Biochemist: The target is translation initiation factor IF-1: MAKEDNIEMQGTILETLPNTMFRVELENGHVVIAHISGKMRKNYIRILTGDKVTVQLTPYDLTKGRIVFRAR

The starting minibinder is: MSEKERRRARAIKLGRRAAEIVGVKLENPRQLRILGLMILAHFRKEDNSEEVFIENIKFILEIFLGKKIVDKIPEEKLREAYKVMKEAVAQ

The predicted pose of the binder on its target:
Amino acid sequence: MAKEDNIEMQGTILETLPNTMFRVELENGHVVIAHISGKMRKNYIRILTGDKVTVQLTPYDLTKGRIVFRAR
Amino acid sequence: MSEKERRRARAIKLGRRAAEIVGVKLENPRQLRILGLMILAHFRKEDNSEEVFIENIKFILEIFLGKKIVDKIPEEKLREAYKVMKEAVAQ
Repeated sequence: MAKEDNIEMQGTILETLPNTMFRVELENGHVVIAHISGKMRKNYIRILTGDKVTVQLTPYDLTKGRIVFRAR
Repeated sequence: MSEKERRRARAIKLGRRAAEIVGVKLENPRQLRILGLMILAHFRKEDNSEEVFIENIKFILEIFLGKKIVDKIPEEKLREAYKVMKEAVAQ
């Protein structure tokens, strides 16, 4: 995976979805569906509505993101 | 020049050309590469329509330049970008 091609954006969790997915409003107002990263899942990071997160997007599929960090 | 470096150079070139066609100022090489990579990926998808292309280019440009700039782009320039990029990617 070419990490330098990722777009990282701040976002806010709007809604929790099945299968560890989330509806996220990005800082520019766009809404994407994001899946929690495997690392965060392994560390039992709990994500709730209203949480501030960092989402990675790739140019290959802009409809989906990956949550890689939850701000405290 | 490696295969990876060749793809990056092509992506930057495509991104720059697309930005010029739609009339926006985008000079950051990383941003141009990301735009070009999106363009290359679009034409490999099953849904490679003009409508999806326009949605995606506007989304990427909004991230980099903001909604205010992107909202001013004439629809005809976005359609022109699709046509030119479709041909350019085929090369």

Structural biologist: All structures and binding effects here are predictions from modelled interfaces, not measurements.

Biochemist: What does I60T do, in the binder's third helix?

Structural biologist: It is predicted to diminish binding. Binder Ile60 rests against target Leu62, which threonine only grazes. Contacts appear elsewhere, including a salt bridge from binder Arg33 to target Glu4, but they apparently cannot compensate for a smaller, more polar side chain beside that leucine. Isoleucine stays.

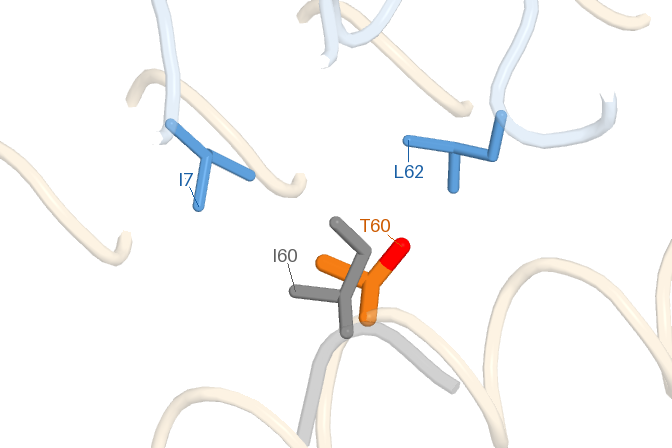
I60T beside target Ile7 and Leu62, with the old side chain gray, the new one orange and target residues blue. Each close-up shows one of several predicted models, with close polar atoms joined by dashes; a bond that most other predictions lack is treated as absent in the text.

Biochemist: And A41S, in the second helix?

Structural biologist: That edit is predicted to be neutral. Alanine and serine both lie against target Tyr60, so the added hydroxyl seems tolerated without contributing anything. The running best keeps alanine.

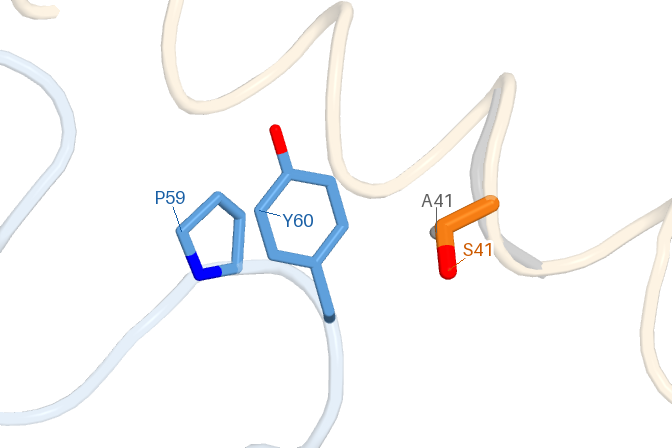
A41S with target Pro59 and Tyr60.

Biochemist: What about E62F, in the third helix?

Structural biologist: The modelled interface improves. The binder's glutamate touches and hydrogen-bonds to target His30, whereas phenylalanine settles against target Met9, Glu27 and Asn28. Binder Leu37, Phe59 and Phe64 also gain contact with target Tyr60, Leu26 and Ile7, respectively. Covering this patch with a nonpolar ring is probably worth more than the lost hydrogen bond. This variant becomes the running best.

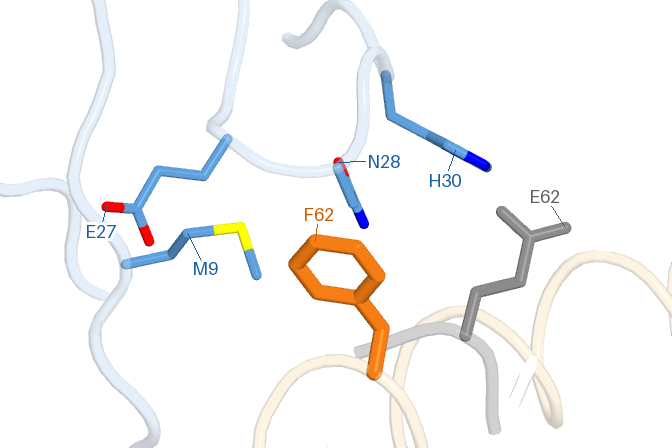
E62F with target Met9, Glu27, Asn28 and His30.

Biochemist: How does R44W fare, at the end of the second helix?

Structural biologist: The modelled interface is essentially unchanged. Neither arginine nor tryptophan keeps a consistent hold on the target, so the large ring seems to have nothing to cover. Arginine remains.

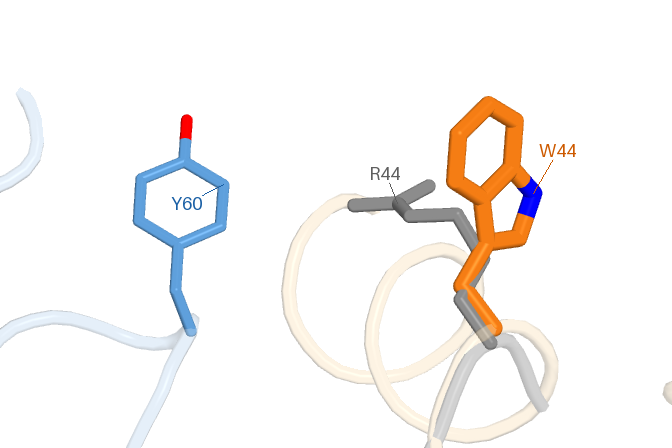
R44W with target Tyr60.

Biochemist: Next is I63M, in the third helix.

Structural biologist: It is predicted to be deleterious. Methionine meets the same target residues as isoleucine, Ile7 and Met9, and binder Phe59 additionally reaches target Asn28. Those contacts don't explain the decline, though a longer side chain may be awkward to accommodate here. The edit is dropped.

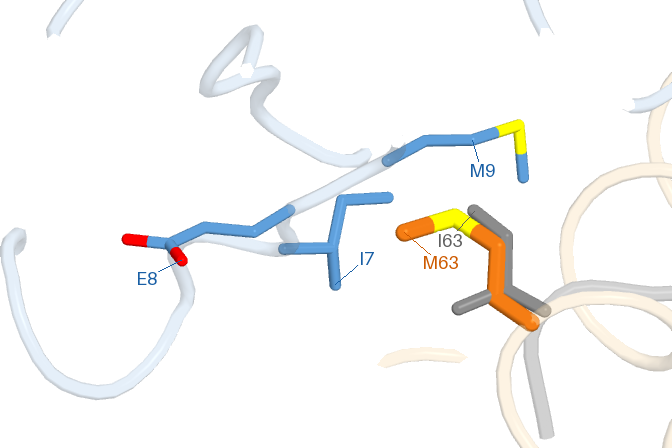
I63M with target Ile7, Glu8 and Met9.

Biochemist: Does I34V, in the second helix, make a difference?

Structural biologist: No appreciable change in binding is predicted. Binder Ile34 nestles against target Asp5, Ile7 and Pro59. Valine lets go of Ile7 but keeps the others, while binder Phe59 picks up target Asn28. A slightly shorter branched side chain seems sufficient, but the running best retains isoleucine.

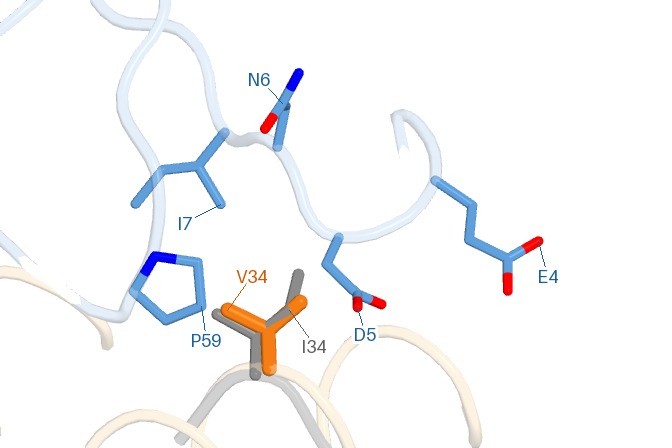
I34V with target Asp5, Ile7 and Pro59.

Biochemist: What happens with F59Y, in the third helix?

Structural biologist: The modelled interface deteriorates. Binder Phe59 sits among target Leu26, His30 and Leu62. Tyrosine keeps those neighbours, adds target Leu57 and hydrogen-bonds to the backbone of target Leu62. One possible explanation is that burying a hydroxyl among leucines costs more than the new bond repays. Phenylalanine is kept.

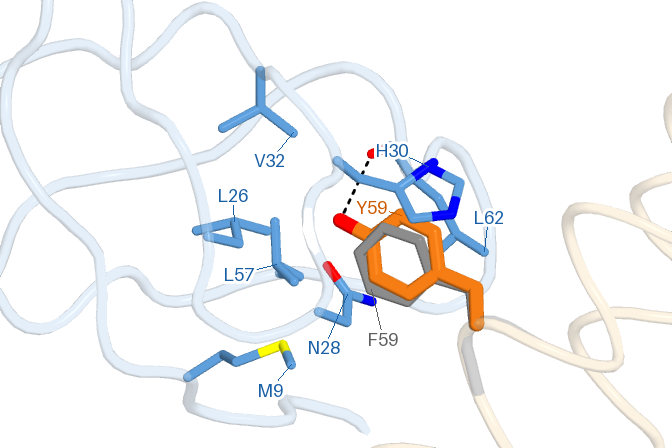
F59Y with target Leu26, His30, Leu57 and Leu62.

Biochemist: And L37P, midway along the second helix?

Structural biologist: It is predicted to diminish binding sharply. Binder Leu37 spans target Asp5, Pro59 and Tyr60, but with proline the complex has no reliably predicted arrangement. Proline lacks the backbone amide hydrogen that helical bonding needs, so it probably distorts the helix as well as removing leucine's contacts. Leucine stays.

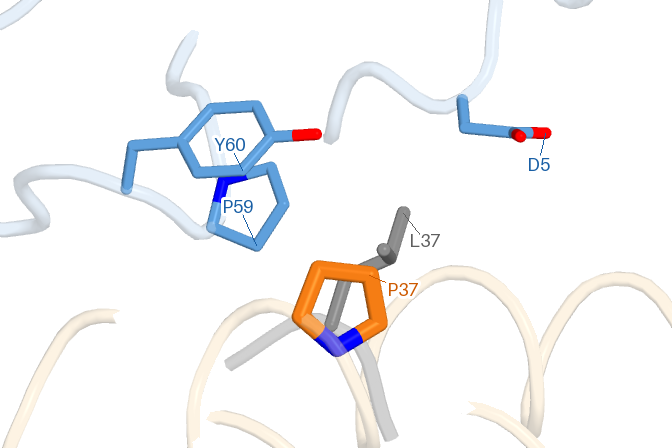
L37P with target Asp5, Pro59 and Tyr60.

Biochemist: Returning to binder position 62, what does F62Y give?

Structural biologist: A predicted deleterious effect. Tyrosine hydrogen-bonds to the backbone of target Glu27 and still touches target Asn28, but loses phenylalanine's contact with target Met9. Binder Phe64 also leaves target Ile7. The hydroxyl may draw the ring away from its nonpolar partner, so phenylalanine remains.

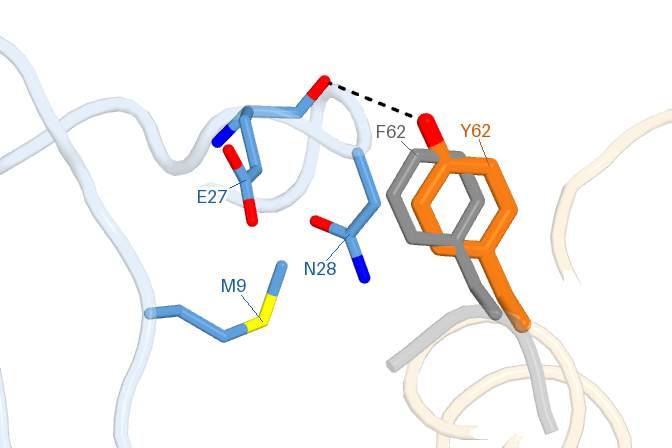
F62Y with target Met9, Glu27 and Asn28.

Biochemist: How about R8Y, in the first helix?

Structural biologist: This edit is predicted to boost binding. Arginine forms a salt bridge with target Glu4, while tyrosine lies against both Glu4 and Asp5 of the target and hydrogen-bonds to them. Binder Lys4 now supplies a salt bridge to Glu4, and binder Arg7 hydrogen-bonds to target Tyr60. The ring likely adds close contact while a neighbour takes over the charge pairing. The running best now carries R8Y and E62F.

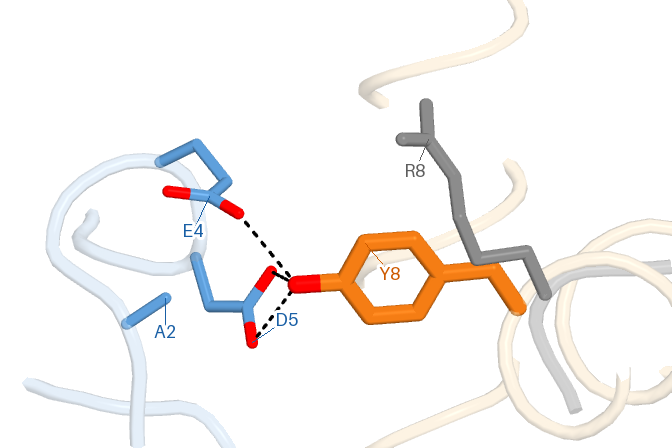
R8Y with target Ala2, Glu4 and Asp5.

Biochemist: What comes of L37F?

Structural biologist: The modelled interface deteriorates. Phenylalanine touches target Asp5, Pro59 and Tyr60, just as leucine does. However, binder Tyr8 loses its hold on target Asp5, and binder Arg7 loses its hydrogen bond to target Tyr60. The bulkier ring may displace these first-helix neighbours. Leucine is retained.

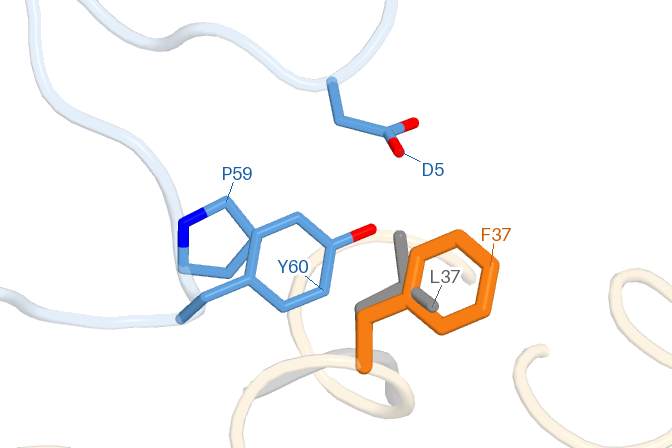
L37F with target Asp5, Pro59 and Tyr60.

Biochemist: And F62M?

Structural biologist: Methionine is predicted to diminish binding. It merely brushes target Asn28, giving up the ring's contacts with target Met9 and Glu27, and binder Phe64 loses target Ile7. Being hydrophobic seems insufficient here; the broad, rigid shape of phenylalanine probably matters too. The running best stands.

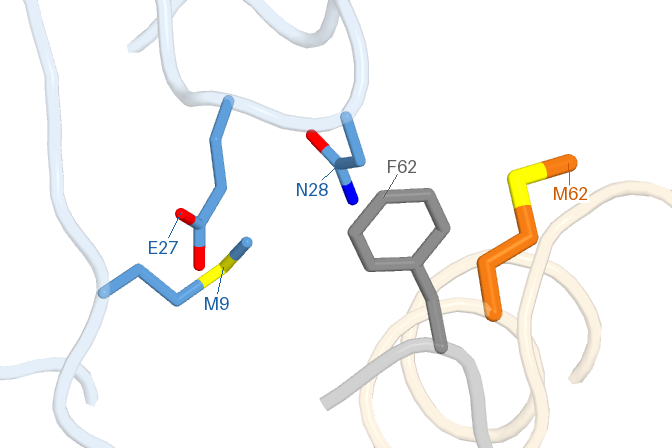
F62M with target Met9, Glu27 and Asn28.

Biochemist: What is the effect of Y8H?

Structural biologist: It is predicted to be deleterious. Histidine makes only glancing contact with target Glu4 and Asp5, without tyrosine's hydrogen bonds, and binder Arg7 no longer bonds to target Tyr60. The shorter side chain probably cannot reach the acidic pair as well. Tyrosine stays.

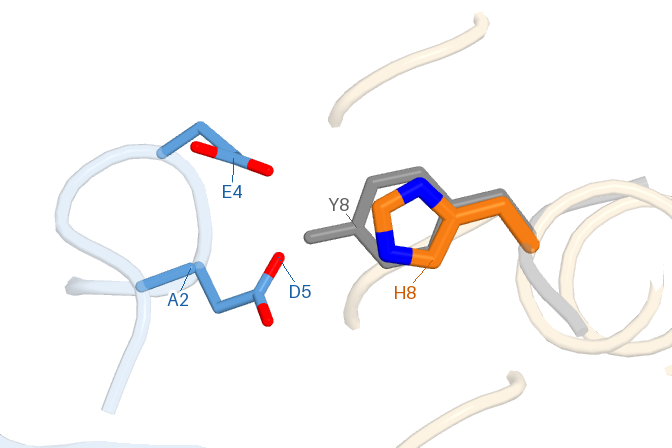
Y8H with target Ala2, Glu4 and Asp5.

Biochemist: F62E restores the starting residue. How does it compare?

Structural biologist: The modelled interface deteriorates. Glutamate leaves target Met9 and Glu27, skims target Asn28 and His30, and does not recover its original hydrogen bond. Binder Phe64 again loses target Ile7, as with tyrosine and methionine, suggesting that binder Phe62 helps seat this end of the helix. Phenylalanine is kept.

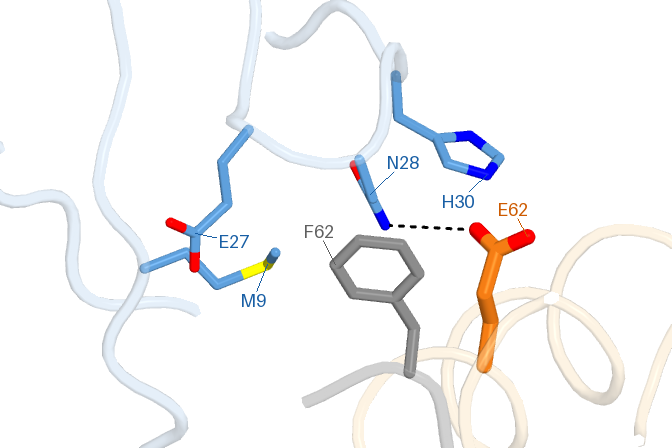
F62E with target Met9, Glu27, Asn28 and His30.

Biochemist: What does I34A do?

Structural biologist: It is predicted to be strongly deleterious. Alanine loses target Asp5 and scarcely reaches target Ile7 and Pro59. Binder Ile60 switches from target Leu62 to Ile7, binder Tyr8 no longer rests on target Asp5, and binder Arg30 loses its bond to the backbone of target Asn6. Since valine is tolerated, alanine probably leaves too large a gap, unsettling its surroundings. Isoleucine remains.

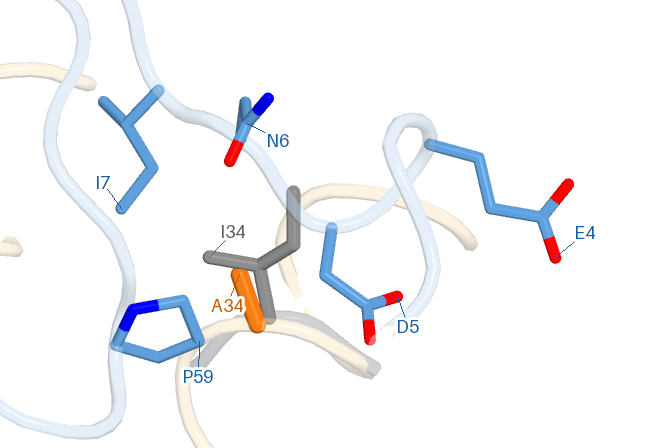
I34A with target Asp5, Asn6, Ile7 and Pro59.

Biochemist: And R30L, near the start of the second helix?

Structural biologist: The modelled interface deteriorates markedly. Binder Arg30 hydrogen-bonds to the backbone of target Glu4 and Asn6. Leucine's side chain cannot do that and finds no lasting contact. Binder Lys4 and Tyr8 also lose their bonds to target Glu4, as does binder Arg7 to target Tyr60. Arginine appears to hold the target's N-terminal segment in place for other partners, and it stays.

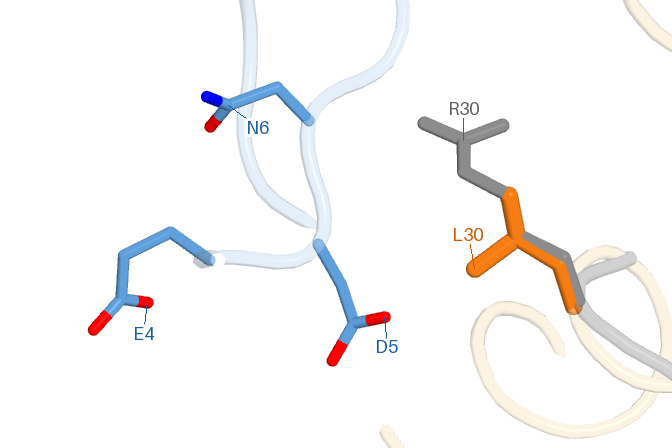
R30L with target Glu4, Asp5 and Asn6.

Biochemist: What about I63S?

Structural biologist: Serine is predicted to be beneficial. It keeps isoleucine's contact with target Ile7 and gives up target Met9, while binder Phe59 and Ile60 both gain contact with Ile7. A small side chain may let the third helix settle closer, which would also fit the result with methionine. I63S joins R8Y and E62F in the running best.

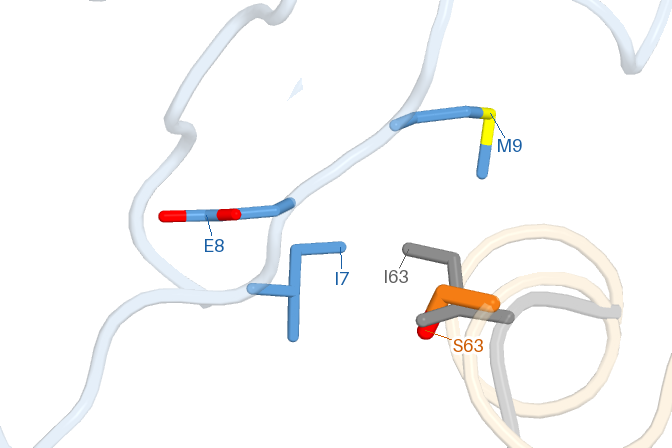
I63S with target Ile7, Glu8 and Met9.

Biochemist: From there, how does S63N fare?

Structural biologist: It is predicted to diminish binding. Asparagine keeps target Ile7, adds target Met9 and hydrogen-bonds to the backbone of target Glu8, but binder Ile60 loses Ile7. Leaving room for neighbours seems to matter more here than making additional contacts. Serine is retained.

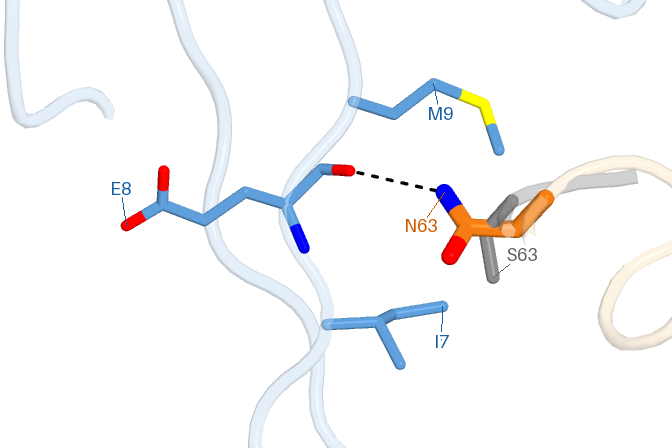
S63N with target Ile7, Glu8 and Met9.

Biochemist: And I34Y?

Structural biologist: The modelled interface deteriorates. Tyrosine keeps isoleucine's partners, extends to target Asn6 and Thr58, and hydrogen-bonds to the backbone of target Leu57 and Thr58. Meanwhile, binder Arg30 loses its bond to target Asn6, binder Leu37 leaves target Asp5, and binder Phe59 leaves target Ile7. The ring probably crowds a site suited to a medium-sized side chain. Isoleucine stays.

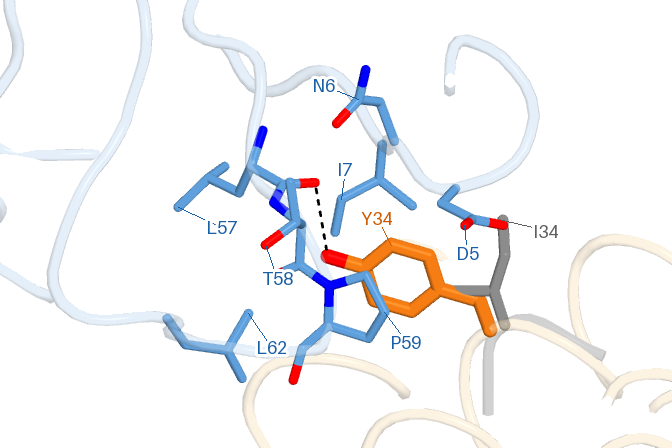
I34Y with target Asp5, Asn6, Ile7, Leu57, Thr58 and Pro59.

Biochemist: Which design comes out best overall?

Structural biologist: The one carrying R8Y, E62F and I63S. Its modelled interface improves greatly over the start and is predicted with confidence. Its sequence is: MSEKERRYARAIKLGRRAAEIVGVKLENPRQLRILGLMILAHFRKEDNSEEVFIENIKFILFSFLGKKIVDKIPEEKLREAYKVMKEAVAQ

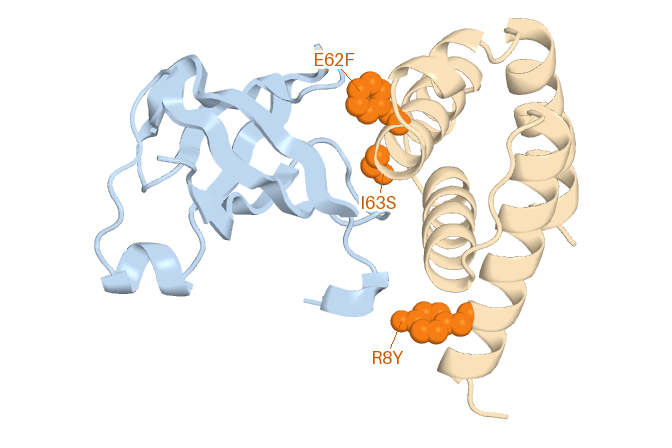
The whole final complex, with the target pale blue, the binder pale orange and side chains that differ from the start as orange spheres.

Biochemist: So what does this target want from a binder?

Structural biologist: At the target's acidic N-terminal segment, the predictions favor polar partners with reach. Binder Arg30 bonds to the backbone of target Glu4 and Asn6, binder Tyr8 engages target Glu4 and Asp5, and binder Lys4 and Arg33 supply salt bridges.

Around target Ile7, Pro59, Tyr60 and Leu62, they favor medium-sized aliphatic side chains: isoleucine or valine at binder position 34, leucine at 37 and isoleucine at 60. Phenylalanine suits binder position 59, among the target's leucines, and position 62, against target Met9, Glu27 and Asn28. Binder position 63 does best with a small serine, apparently leaving its neighbours room to reach target Ile7.

The predictions argue against proline within the second helix, replacing binder Arg30 with leucine, shrinking position 34 to alanine, and putting aromatic rings at 34 or 37. They also disfavor adding a hydroxyl to binder Phe59 or Phe62. In these models, a new hydrogen bond is a poor bargain when it disturbs the fit around it.